Student: How does an antibody grip a site where exposed hydrophobic side chains lie among charges of both signs? The target is the fetuin-A-type cystatin domain of antihemorrhagic factor jMSF, from Gloydius blomhoffii.

Target sequence: VRGDLECDDREAKEWADQAVRYINEHKLHEYKQALNVIKNIVVVPWNGDLVAVFLKLNLLETECHVLDPTPVEKCTIRPQQNHAVEMDCDAKIMFDVETFKQDVFVKCH

Starting antibody Fv: VH: QVQLQESGPGLVKPSQTLSLTCSFSGFSLTEDSELIGWIRQPSGKGLEWLAHIAYNDDKVYNPSLKSRLTISKDTSKNQVSLKITSVTAADTAVYFCARGSRRVDIYKSWGQGTLVTVSS VL: DIQMTQSTSSLSASVGDRVTITCRASQSIRFNLNWYQQKPGKAVKLLIYWAIVLLSGVPSRFSGSGSGTDYTLTISSLQQEDFATYFCQQTYSEHWTFGQGTKLEIK

The predicted pose of the binder on its target:
């Protein structure tokens, strides 16, 4: 376990951005989701050749449809009765250190 | 199965431009985190990082050498090139290319290296 | 930019010895450190990433430790095939700089 990684670290954001990209590219929701808060991150080098990353994320719905080519960073956050539309997701990223391929698994609530 | 092979001129005269090519197989430089780096080693000395180029064409150069370095890729040919301008004897070294990942920040697979000598 | 120093350029040891190779960064690199092995006639081999994570296929006698600015590579019982030059590399900054290397020689 990488014990020194904090949720506000740049490396943590890079992992979280990977999960958010997966969510948007696979059109898991009608509108693009933007990263709001990384609630938890755990990085486990499973056997040296496989890295497992476990994320708890809070996301905000944007006004961009998932088919819109606009980068999510430029999308307006959708208000709902003067509040943002939030969603919590659990994500797992499995990264192969030999091939550089990854698998992402996401469950949103 | 991943293989990298450096090629270069062997001998280059001072003030000329040194051109190196990394030809690779077993991957295509298309994975989200992939990069190719160039590293050199003068005889009897340590490793000096020169540059790397990512799958998306992002480039990073050693700042002490940046004005003399140009890295580029041709993914249709599975090649990455490095040019070093205005060479001197200090550029004599074995030049390596290596496949790496920005996801875990490593150089995983290295070529065997190619010697370049700068001499009159 | 971040400078990496391996204070010992050459180290003599015998088969069976416990060997420690040190690497110091000019600023904290927060476990963003790799160890590589170089032997004549062979491709450079990555042994350890994130300071402590051993790749499969690397013998368990190798281990990494340290934090902040100070890191070590340890070989618990030196074998004949371990005589090589060892390099650390920081990846905390965008410029992935190497230490100057430690050559491990037969005593």
């Amino acid at each position: 376990v990488r014990g020194d990684l904090e949720c506000d670290d740049r490396e943590a954001k890079e992992w979280a951005d990977q999960a958010v990209r997966y969510i948007n590219e696979h059109k898991l929701h009608e509108y693009k989701q933007a990263l709001n808060v990384i609630k938890n991150i755990v990085v486990v080098p499973w056997n040296g050749d496989l890295v497992a990353v476990f994320l708890k994320l809070n996301l905000l719905e944007t006004e961009c449809h998932v088919l819109d080519p606009t980068p999510v960073e430029k999308c307006t956050i959708r208000p709902q009765q003067n509040h943002a539309v939030e969603m919590d997701c659990d994500a797992k990223i499995m990264f192969d250190v030999e091939t550089f391929k990854q698998d992402v698994f996401v469950k949103c609530h | 199965q991943v293989q990298l092979q450096e090629s270069g001129p062997g001998l280059v005269k001072p003030s000329q431009t040194l051109s190196l090519t990394c030809s690779f197989s077993g991957f295509s430089l298309t994975e989200d985190s992939e990069l190719i780096g160039w590293i050199r080693q003068p005889s009897g000395k340590g490793l000096e990082w020169l540059a790397h180029i990512a799958y998306n064409d992002d480039k990073v150069y050693n700042p002490s050498l940046k004005s003399r370095l140009t890295i580029s890729k041709d993914t249709s040919k599975n090649q990455v090139s490095l040019k070093i301008t205005s060479v001197t004897a200090a550029d004599t070294a074995v030049y390596f290319c290596a496949r790496g990942s920005r996801r875990v920040d490593i150089y995983k697979s290295w070529g065997q290296g190619t010697l370049v000598t700068v001499s009159s | 930019d971040i400078q990496m120093t391996q204070s010992t350029s050459s180290l003599s040891a015998s088969v069976g010895d416990r060997v420690t190779i040190t690497c110091r960064a000019s600023q904290s690199i927060r476990f963003n450190l790799n160890w590589y092995q170089q032997k004549p006639g062979k491709a450079v081999k990555l042994l350890i990433y994130w300071a402590i994570v051993l790749l499969s296929g690397v013998p368990s006698r190798f281990s990494g430790s340290g934090s902040g600015t100070d890191y070590t590579l340890t070989i618990s019982s030196l074998q004949q095939e371990d005589f090589a030059t060892y390099f650390c590399q920081q990846t905390y900054s965008e410029h992935w700089t190497f230490g100057q290397g430690t050559k491990l020689e037969i005593k």

Tutor: It must cover the nonpolar surface while leaving charged groups a partner or access to water. The structures and outcomes here all come from prediction, with no binding measured. HC and LC mark the binder's heavy and light chain residues, numbered sequentially along each chain; unprefixed residues are the target's.

Student: Is the candidate with HC S33->I + HC R103->Y predicted to be weaker or stronger than the start?

Tutor: Weaker, so the start remains the working design. HC I33 settles against F95 and F100, which serine only grazed. HC Y103 keeps arginine's contacts with W15, Q18 and F95 and adds E14 and Q102. Elsewhere, HC E31 loses its salt bridge to K101. These mixed changes don't clearly explain the decline.

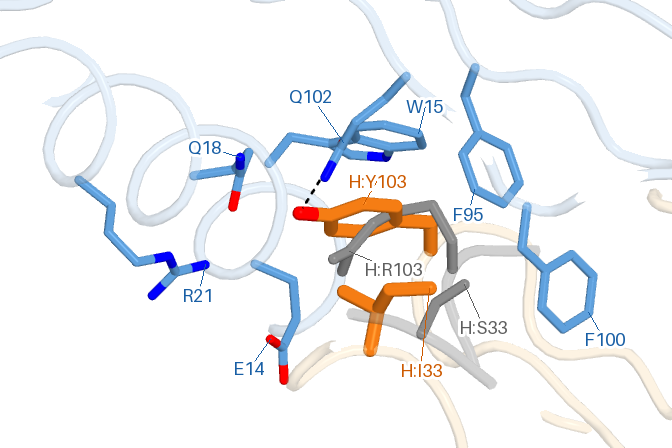
HC S33->I + HC R103->Y, with old side chains gray, new ones orange, and target residues including W15, Q18, F95 and F100 blue. In every panel, a dashed line is a polar contact in that particular model; only those that persist from model to model count as bonds in the text.

Student: Is LC F31->D + LC I52->S expected to enhance or reduce affinity?

Tutor: To enhance it, and this becomes the working design. In CDR-L1, LC F31 lay against acidic D4, whereas the aspartate brushes basic R2, perhaps a better chemical match. LC N32 also gains a hydrogen bond to R2. LC position 52 has no lasting target contact either way, but the edits' contributions can't be separated.

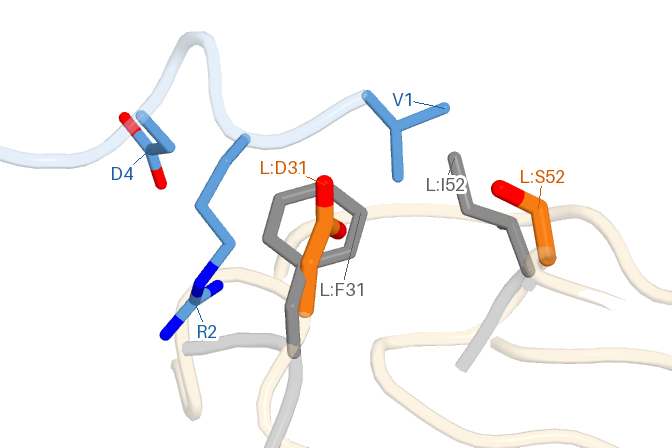
LC F31->D + LC I52->S, with target V1, R2 and D4.

Student: Does HC S101->H loosen the predicted hold on the target?

Tutor: No, the modelled hold becomes slightly firmer, and the edit is kept. Serine at this CDR-H3 position touched only F100; histidine reaches F95 too. Its ring probably covers this aromatic pair better, though nearby polar contacts also rearrange.

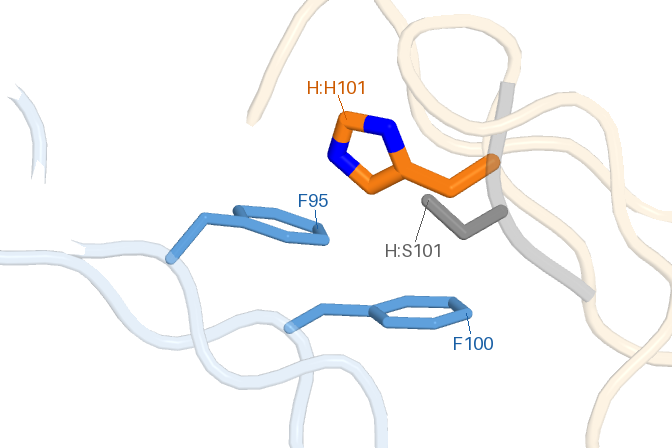
HC S101->H beside target F95 and F100.

Student: Describe the change in predicted affinity from HC R103->N.

Tutor: It falls. In the working design, HC R103 lies along E14, W15 and Q18 on the helix, reaches F95 and hydrogen-bonds to Q102. Asparagine still engages the helix but misses both strand residues, suggesting it is too short.

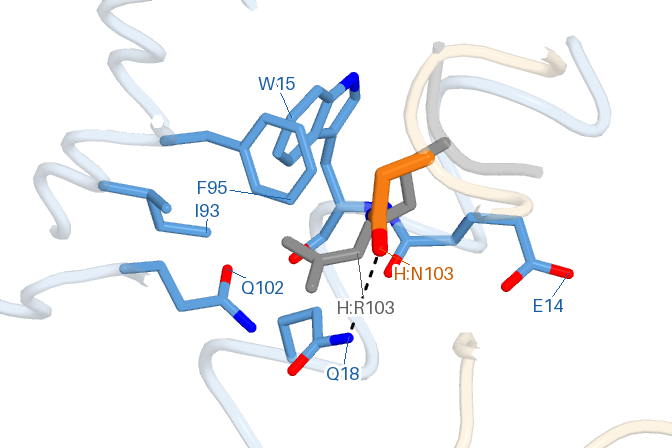
HC R103->N among target E14, W15, Q18, F95 and Q102.

Student: Weaker or stronger in the prediction: the candidate with LC W50->D?

Tutor: Weaker. This CDR-L2 tryptophan spreads over R2, V43, P45 and V51, while aspartate retains only R2. A small charged group presumably cannot replace a broad ring on that nonpolar strand surface.

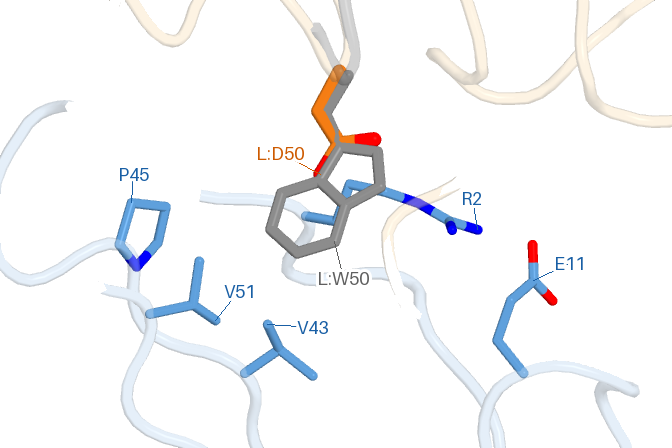
LC W50->D with target R2, V43, P45 and V51.

Student: Should LC R30->K be affinity-enhancing or affinity-reducing?

Tutor: It is expected to be neither, and arginine stays. LC R30 hydrogen-bonds to the D4 backbone and forms a salt bridge with D9; lysine only skims R2, E6 and D9. Those loop contacts may contribute little overall, perhaps because water competes for them.

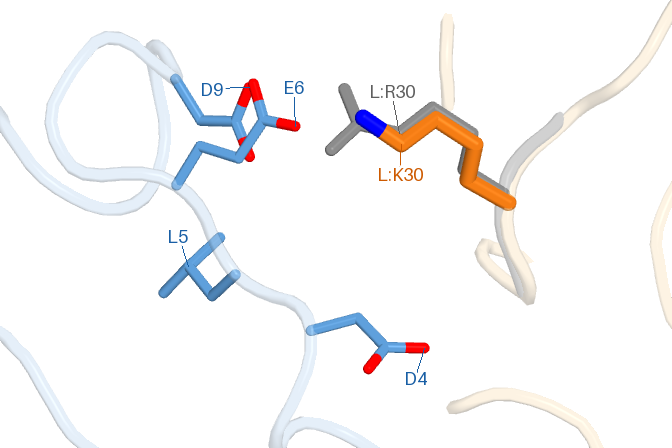
LC R30->K near target D4, E6 and D9.

Student: Does HC S33->G + HC R102->T reduce how well the binder holds on?

Tutor: Probably, in the prediction, so the pair is set aside. Glycine gives up the hydrogen bond from HC S33 to E14. HC T102 keeps a backbone hydrogen bond to R10 but replaces arginine's salt bridge to E14 with a hydrogen bond. Altering both partners of E14 may leave it less well satisfied.

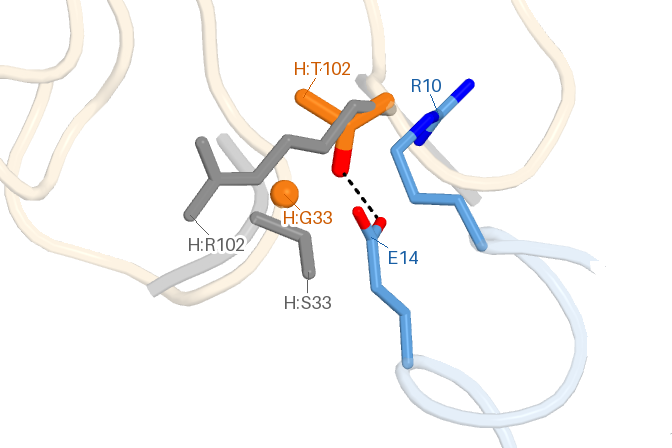
HC S33->G + HC R102->T with target R10 and E14.

Student: What happens to predicted affinity with HC I106->L + LC Y49->I?

Tutor: It falls. HC position 106 rests on F100 with either side chain. The framework residue LC Y49 touched G48 and V97 and hydrogen-bonded to the G48 backbone, whereas isoleucine makes no persistent contact. Losing tyrosine's reach and hydroxyl seems the likelier cause, though it isn't isolated.

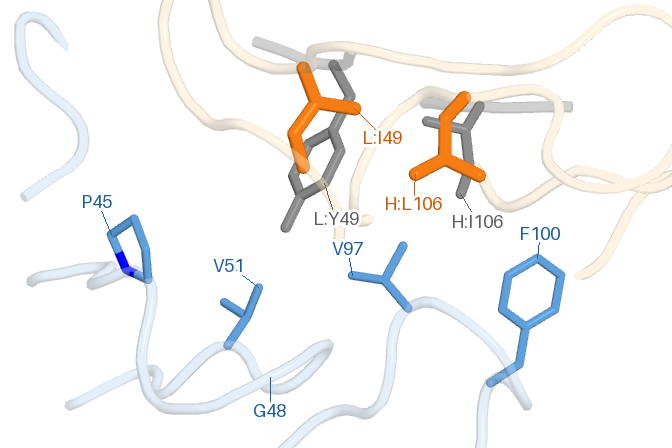
HC I106->L + LC Y49->I with target G48, V97 and F100.

Student: Is binding modelled as weaker or stronger with HC R103->H?

Tutor: Weaker. Histidine stays against E14, W15 and Q18 but, like asparagine, loses F95 and Q102. This again suggests that arginine's length helps it span helix and strand.

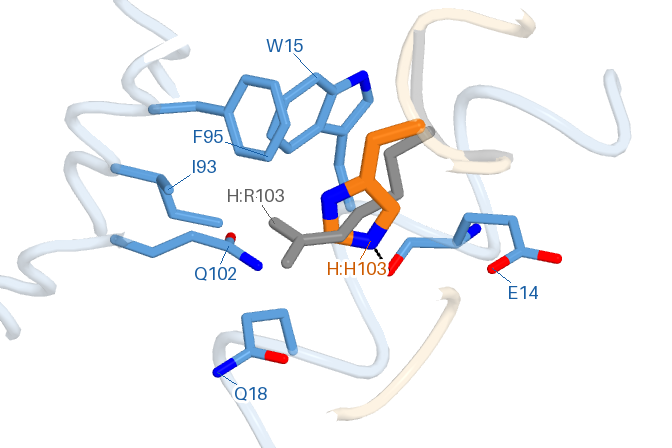
HC R103->H among target E14, W15, Q18, F95 and Q102.

Student: Is HC H101->Y + LC W50->S expected to enhance affinity or reduce it?

Tutor: A large reduction is expected. HC Y101 covers F95 and F100 as histidine did. LC S50 hydrogen-bonds to R2 but abandons V43, P45 and V51. That echoes the aspartate at this position and points to the missing tryptophan, although the tyrosine may add to the cost.

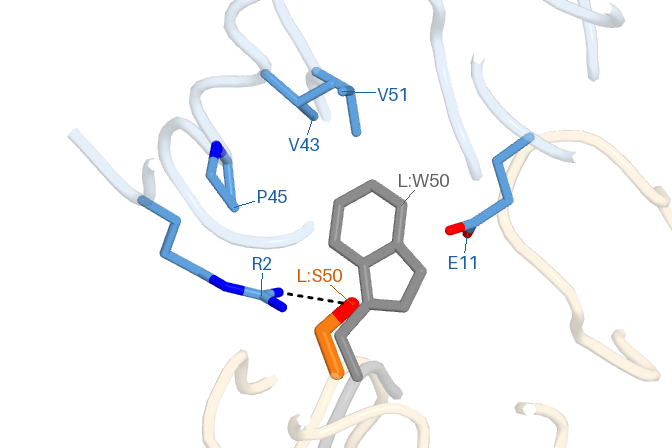
LC W50->S with target R2, V43, P45 and V51.

Student: Does HC K108->Y lessen the binder's hold?

Tutor: Yes, the predicted hold is greatly reduced. HC K108, in CDR-H3, lies against E98 and F100 and pairs its charge with E98. Tyrosine cannot form that salt bridge, but this candidate has no reliably placed structure, so its new contacts are unknown.

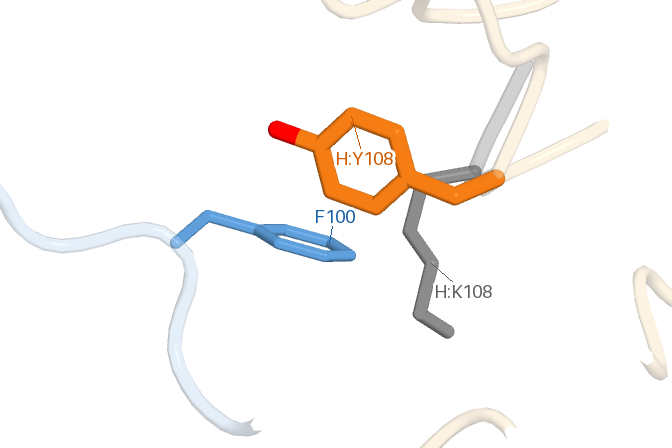
HC K108->Y near target F100, with the old binder laid onto the new pose.

Student: Describe how predicted affinity responds to HC D32->P + HC R102->T.

Tutor: It rises, and both edits enter the working design. In CDR-H1, proline gives up aspartate's salt bridge to R21, which HC E31 takes over. HC T102 again trades a salt bridge with E14 for a hydrogen bond. Since this threonine also appeared in a probably poorer candidate, its companion edit seems to matter. Proline may steady the loop, and HC S33 is still present, but neither edit earns sole credit.

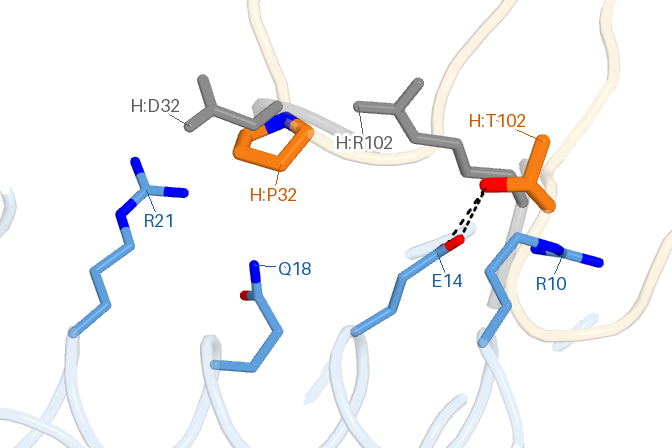
HC D32->P + HC R102->T with target R10, E14, Q18 and R21.

Student: Weaker or stronger, as computed: HC R103->L + HC K108->R?

Tutor: Weaker. HC L103 preserves the packing on E14, W15, Q18 and F95 but cannot hydrogen-bond to Q102. HC R108 touches V97, E98 and F100, yet lacks lysine's salt bridge despite its charge. Either lost polar contact could be responsible.

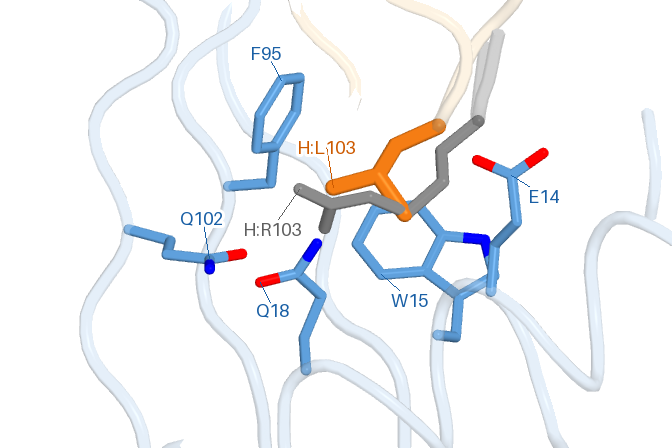
HC R103->L among target E14, W15, Q18, F95 and Q102.

Student: Would HC K108->W enhance or reduce affinity?

Tutor: It is expected to reduce it. Tryptophan still lies on E98 and F100 and hydrogen-bonds to the E98 backbone, but the salt bridge is gone, and LC R30 loses its bonds to D4. Extra bulk apparently doesn't replace the charge pair.

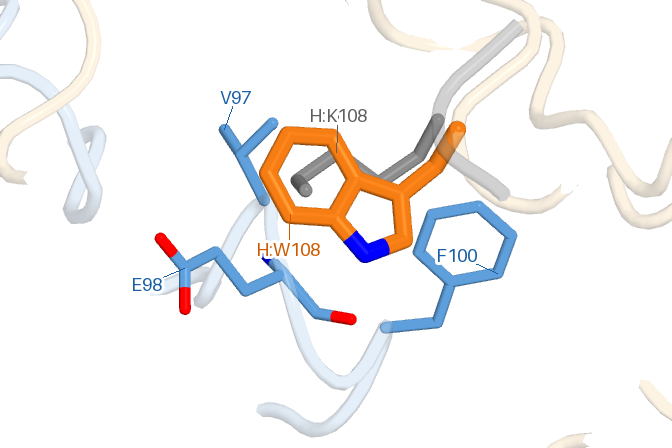
HC K108->W beside target V97, E98 and F100.

Student: Does HC V104->M weaken the grip on the target?

Tutor: Yes, the modelled grip is reduced. This CDR-H3 valine touches F95, and methionine extends to V51 and V97 as well. However, HC R103 loses F95 and LC R30 loses its bonds to D4. The longer side chain may gain contacts by displacing others.

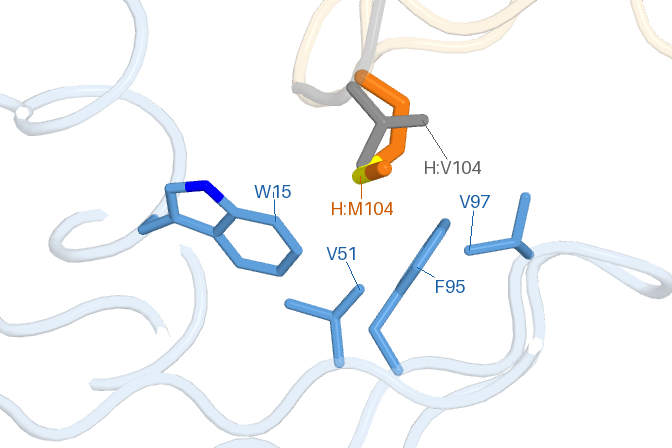
HC V104->M with target V51, F95 and V97.

Student: How does predicted affinity change with HC R103->L + HC D105->Y?

Tutor: It falls sharply. HC L103 loses Q18 and Q102. In the same loop, HC Y105 packs against E11 and E14, hydrogen-bonds to E14 and removes a negative charge near E11, but sacrifices aspartate's salt bridge to R10. The polar losses plausibly outweigh the gains, with each edit's share unknown.

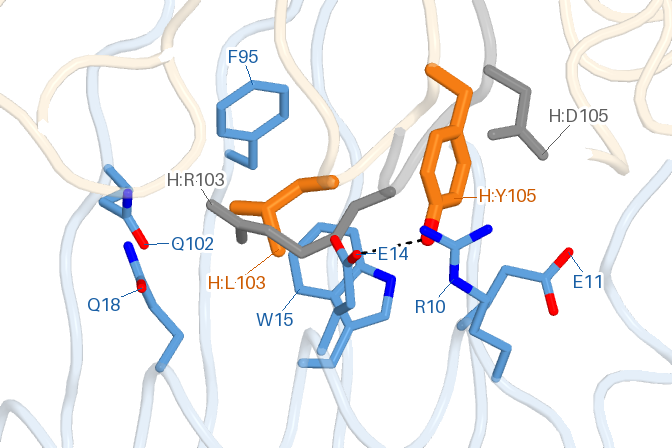
HC R103->L + HC D105->Y with target R10, E11, E14, Q18 and Q102.

Student: Is the candidate with HC R103->G + HC D105->E weaker or stronger?

Tutor: It is predicted to be far weaker. HC E105 keeps both the salt bridge to R10 and the uneasy proximity to E11. HC G103 merely grazes the helix and misses F95 and Q102. Removing arginine's side chain is the likelier cause, though glutamate could contribute.

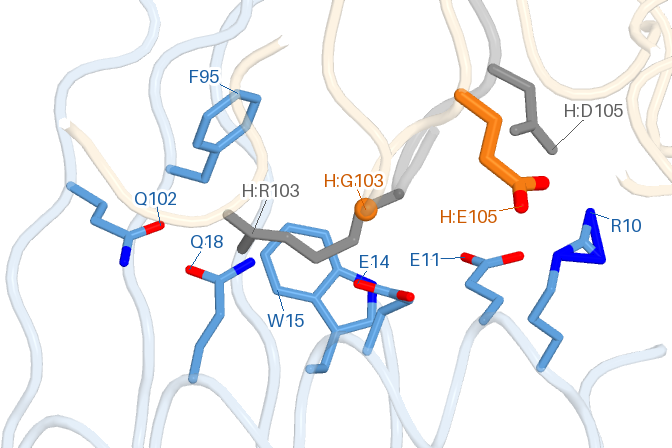
HC R103->G + HC D105->E with target R10, E11, W15, F95 and Q102.

Student: Is LC S56->K expected to be affinity-enhancing or affinity-reducing?

Tutor: Neither, so serine stays. Both residues hydrogen-bond to D49 through their backbone. Lysine swaps serine's side-chain hydrogen bond for packing against D49, with no salt bridge, apparently an even trade.

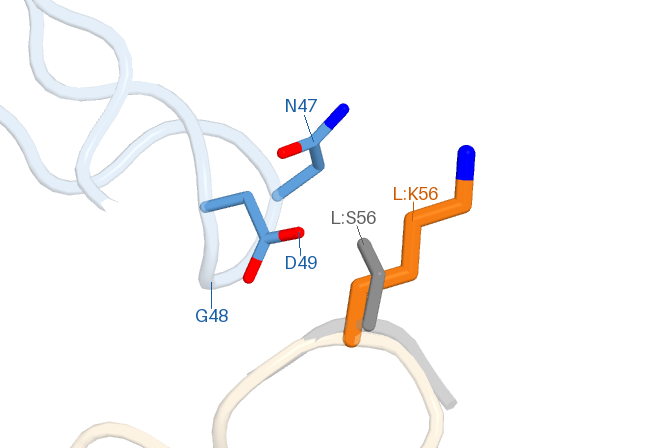
LC S56->K beside target N47, G48 and D49.

Student: Which candidate ranks best overall?

Tutor: The one carrying HC D32->P + HC S101->H + HC R102->T + LC F31->D + LC I52->S. It is predicted to bind far better than the start, with a confidently modelled interface.

Its sequence: VH: QVQLQESGPGLVKPSQTLSLTCSFSGFSLTEPSELIGWIRQPSGKGLEWLAHIAYNDDKVYNPSLKSRLTISKDTSKNQVSLKITSVTAADTAVYFCARGHTRVDIYKSWGQGTLVTVSS VL: DIQMTQSTSSLSASVGDRVTITCRASQSIRDNLNWYQQKPGKAVKLLIYWASVLLSGVPSRFSGSGSGTDYTLTISSLQQEDFATYFCQQTYSEHWTFGQGTKLEIK

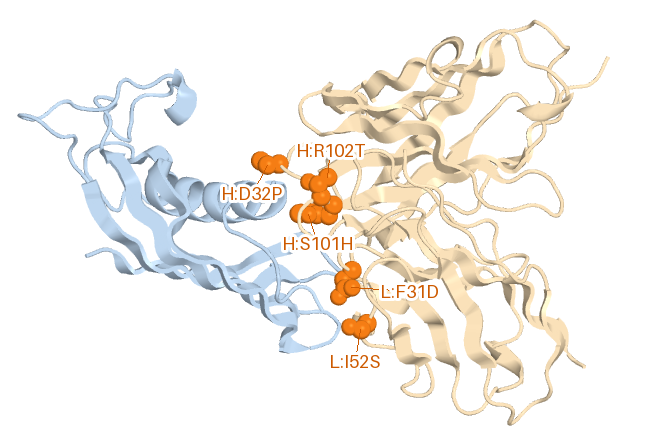
The whole final complex, with the target pale blue, the binder pale orange and side chains that differ from the start as orange spheres.

Student: What does this target want from a binder?

Tutor: The predictions favor covering two nonpolar patches. Over F95 and F100, they prefer histidine slightly to serine at HC 101, and compact valine to methionine at HC 104. Over V43, P45 and V51, they favor the broad ring of LC W50, probably helped by LC Y49 reaching G48 and V97.

Around those patches, they favor well-placed polar groups: long HC R103 spanning from the helix to F95 and Q102, HC K108 pairing with E98, and possibly an acid at HC 105 for R10. HC P32 with HC T102, and LC D31 with LC S52, are supported only as pairs. LC positions 30 and 56 tolerate lysine without benefit.

The predictions argue against shortening HC R103, shrinking LC W50, replacing HC K108 with an aromatic residue, or lengthening HC V104 just to touch more of the target.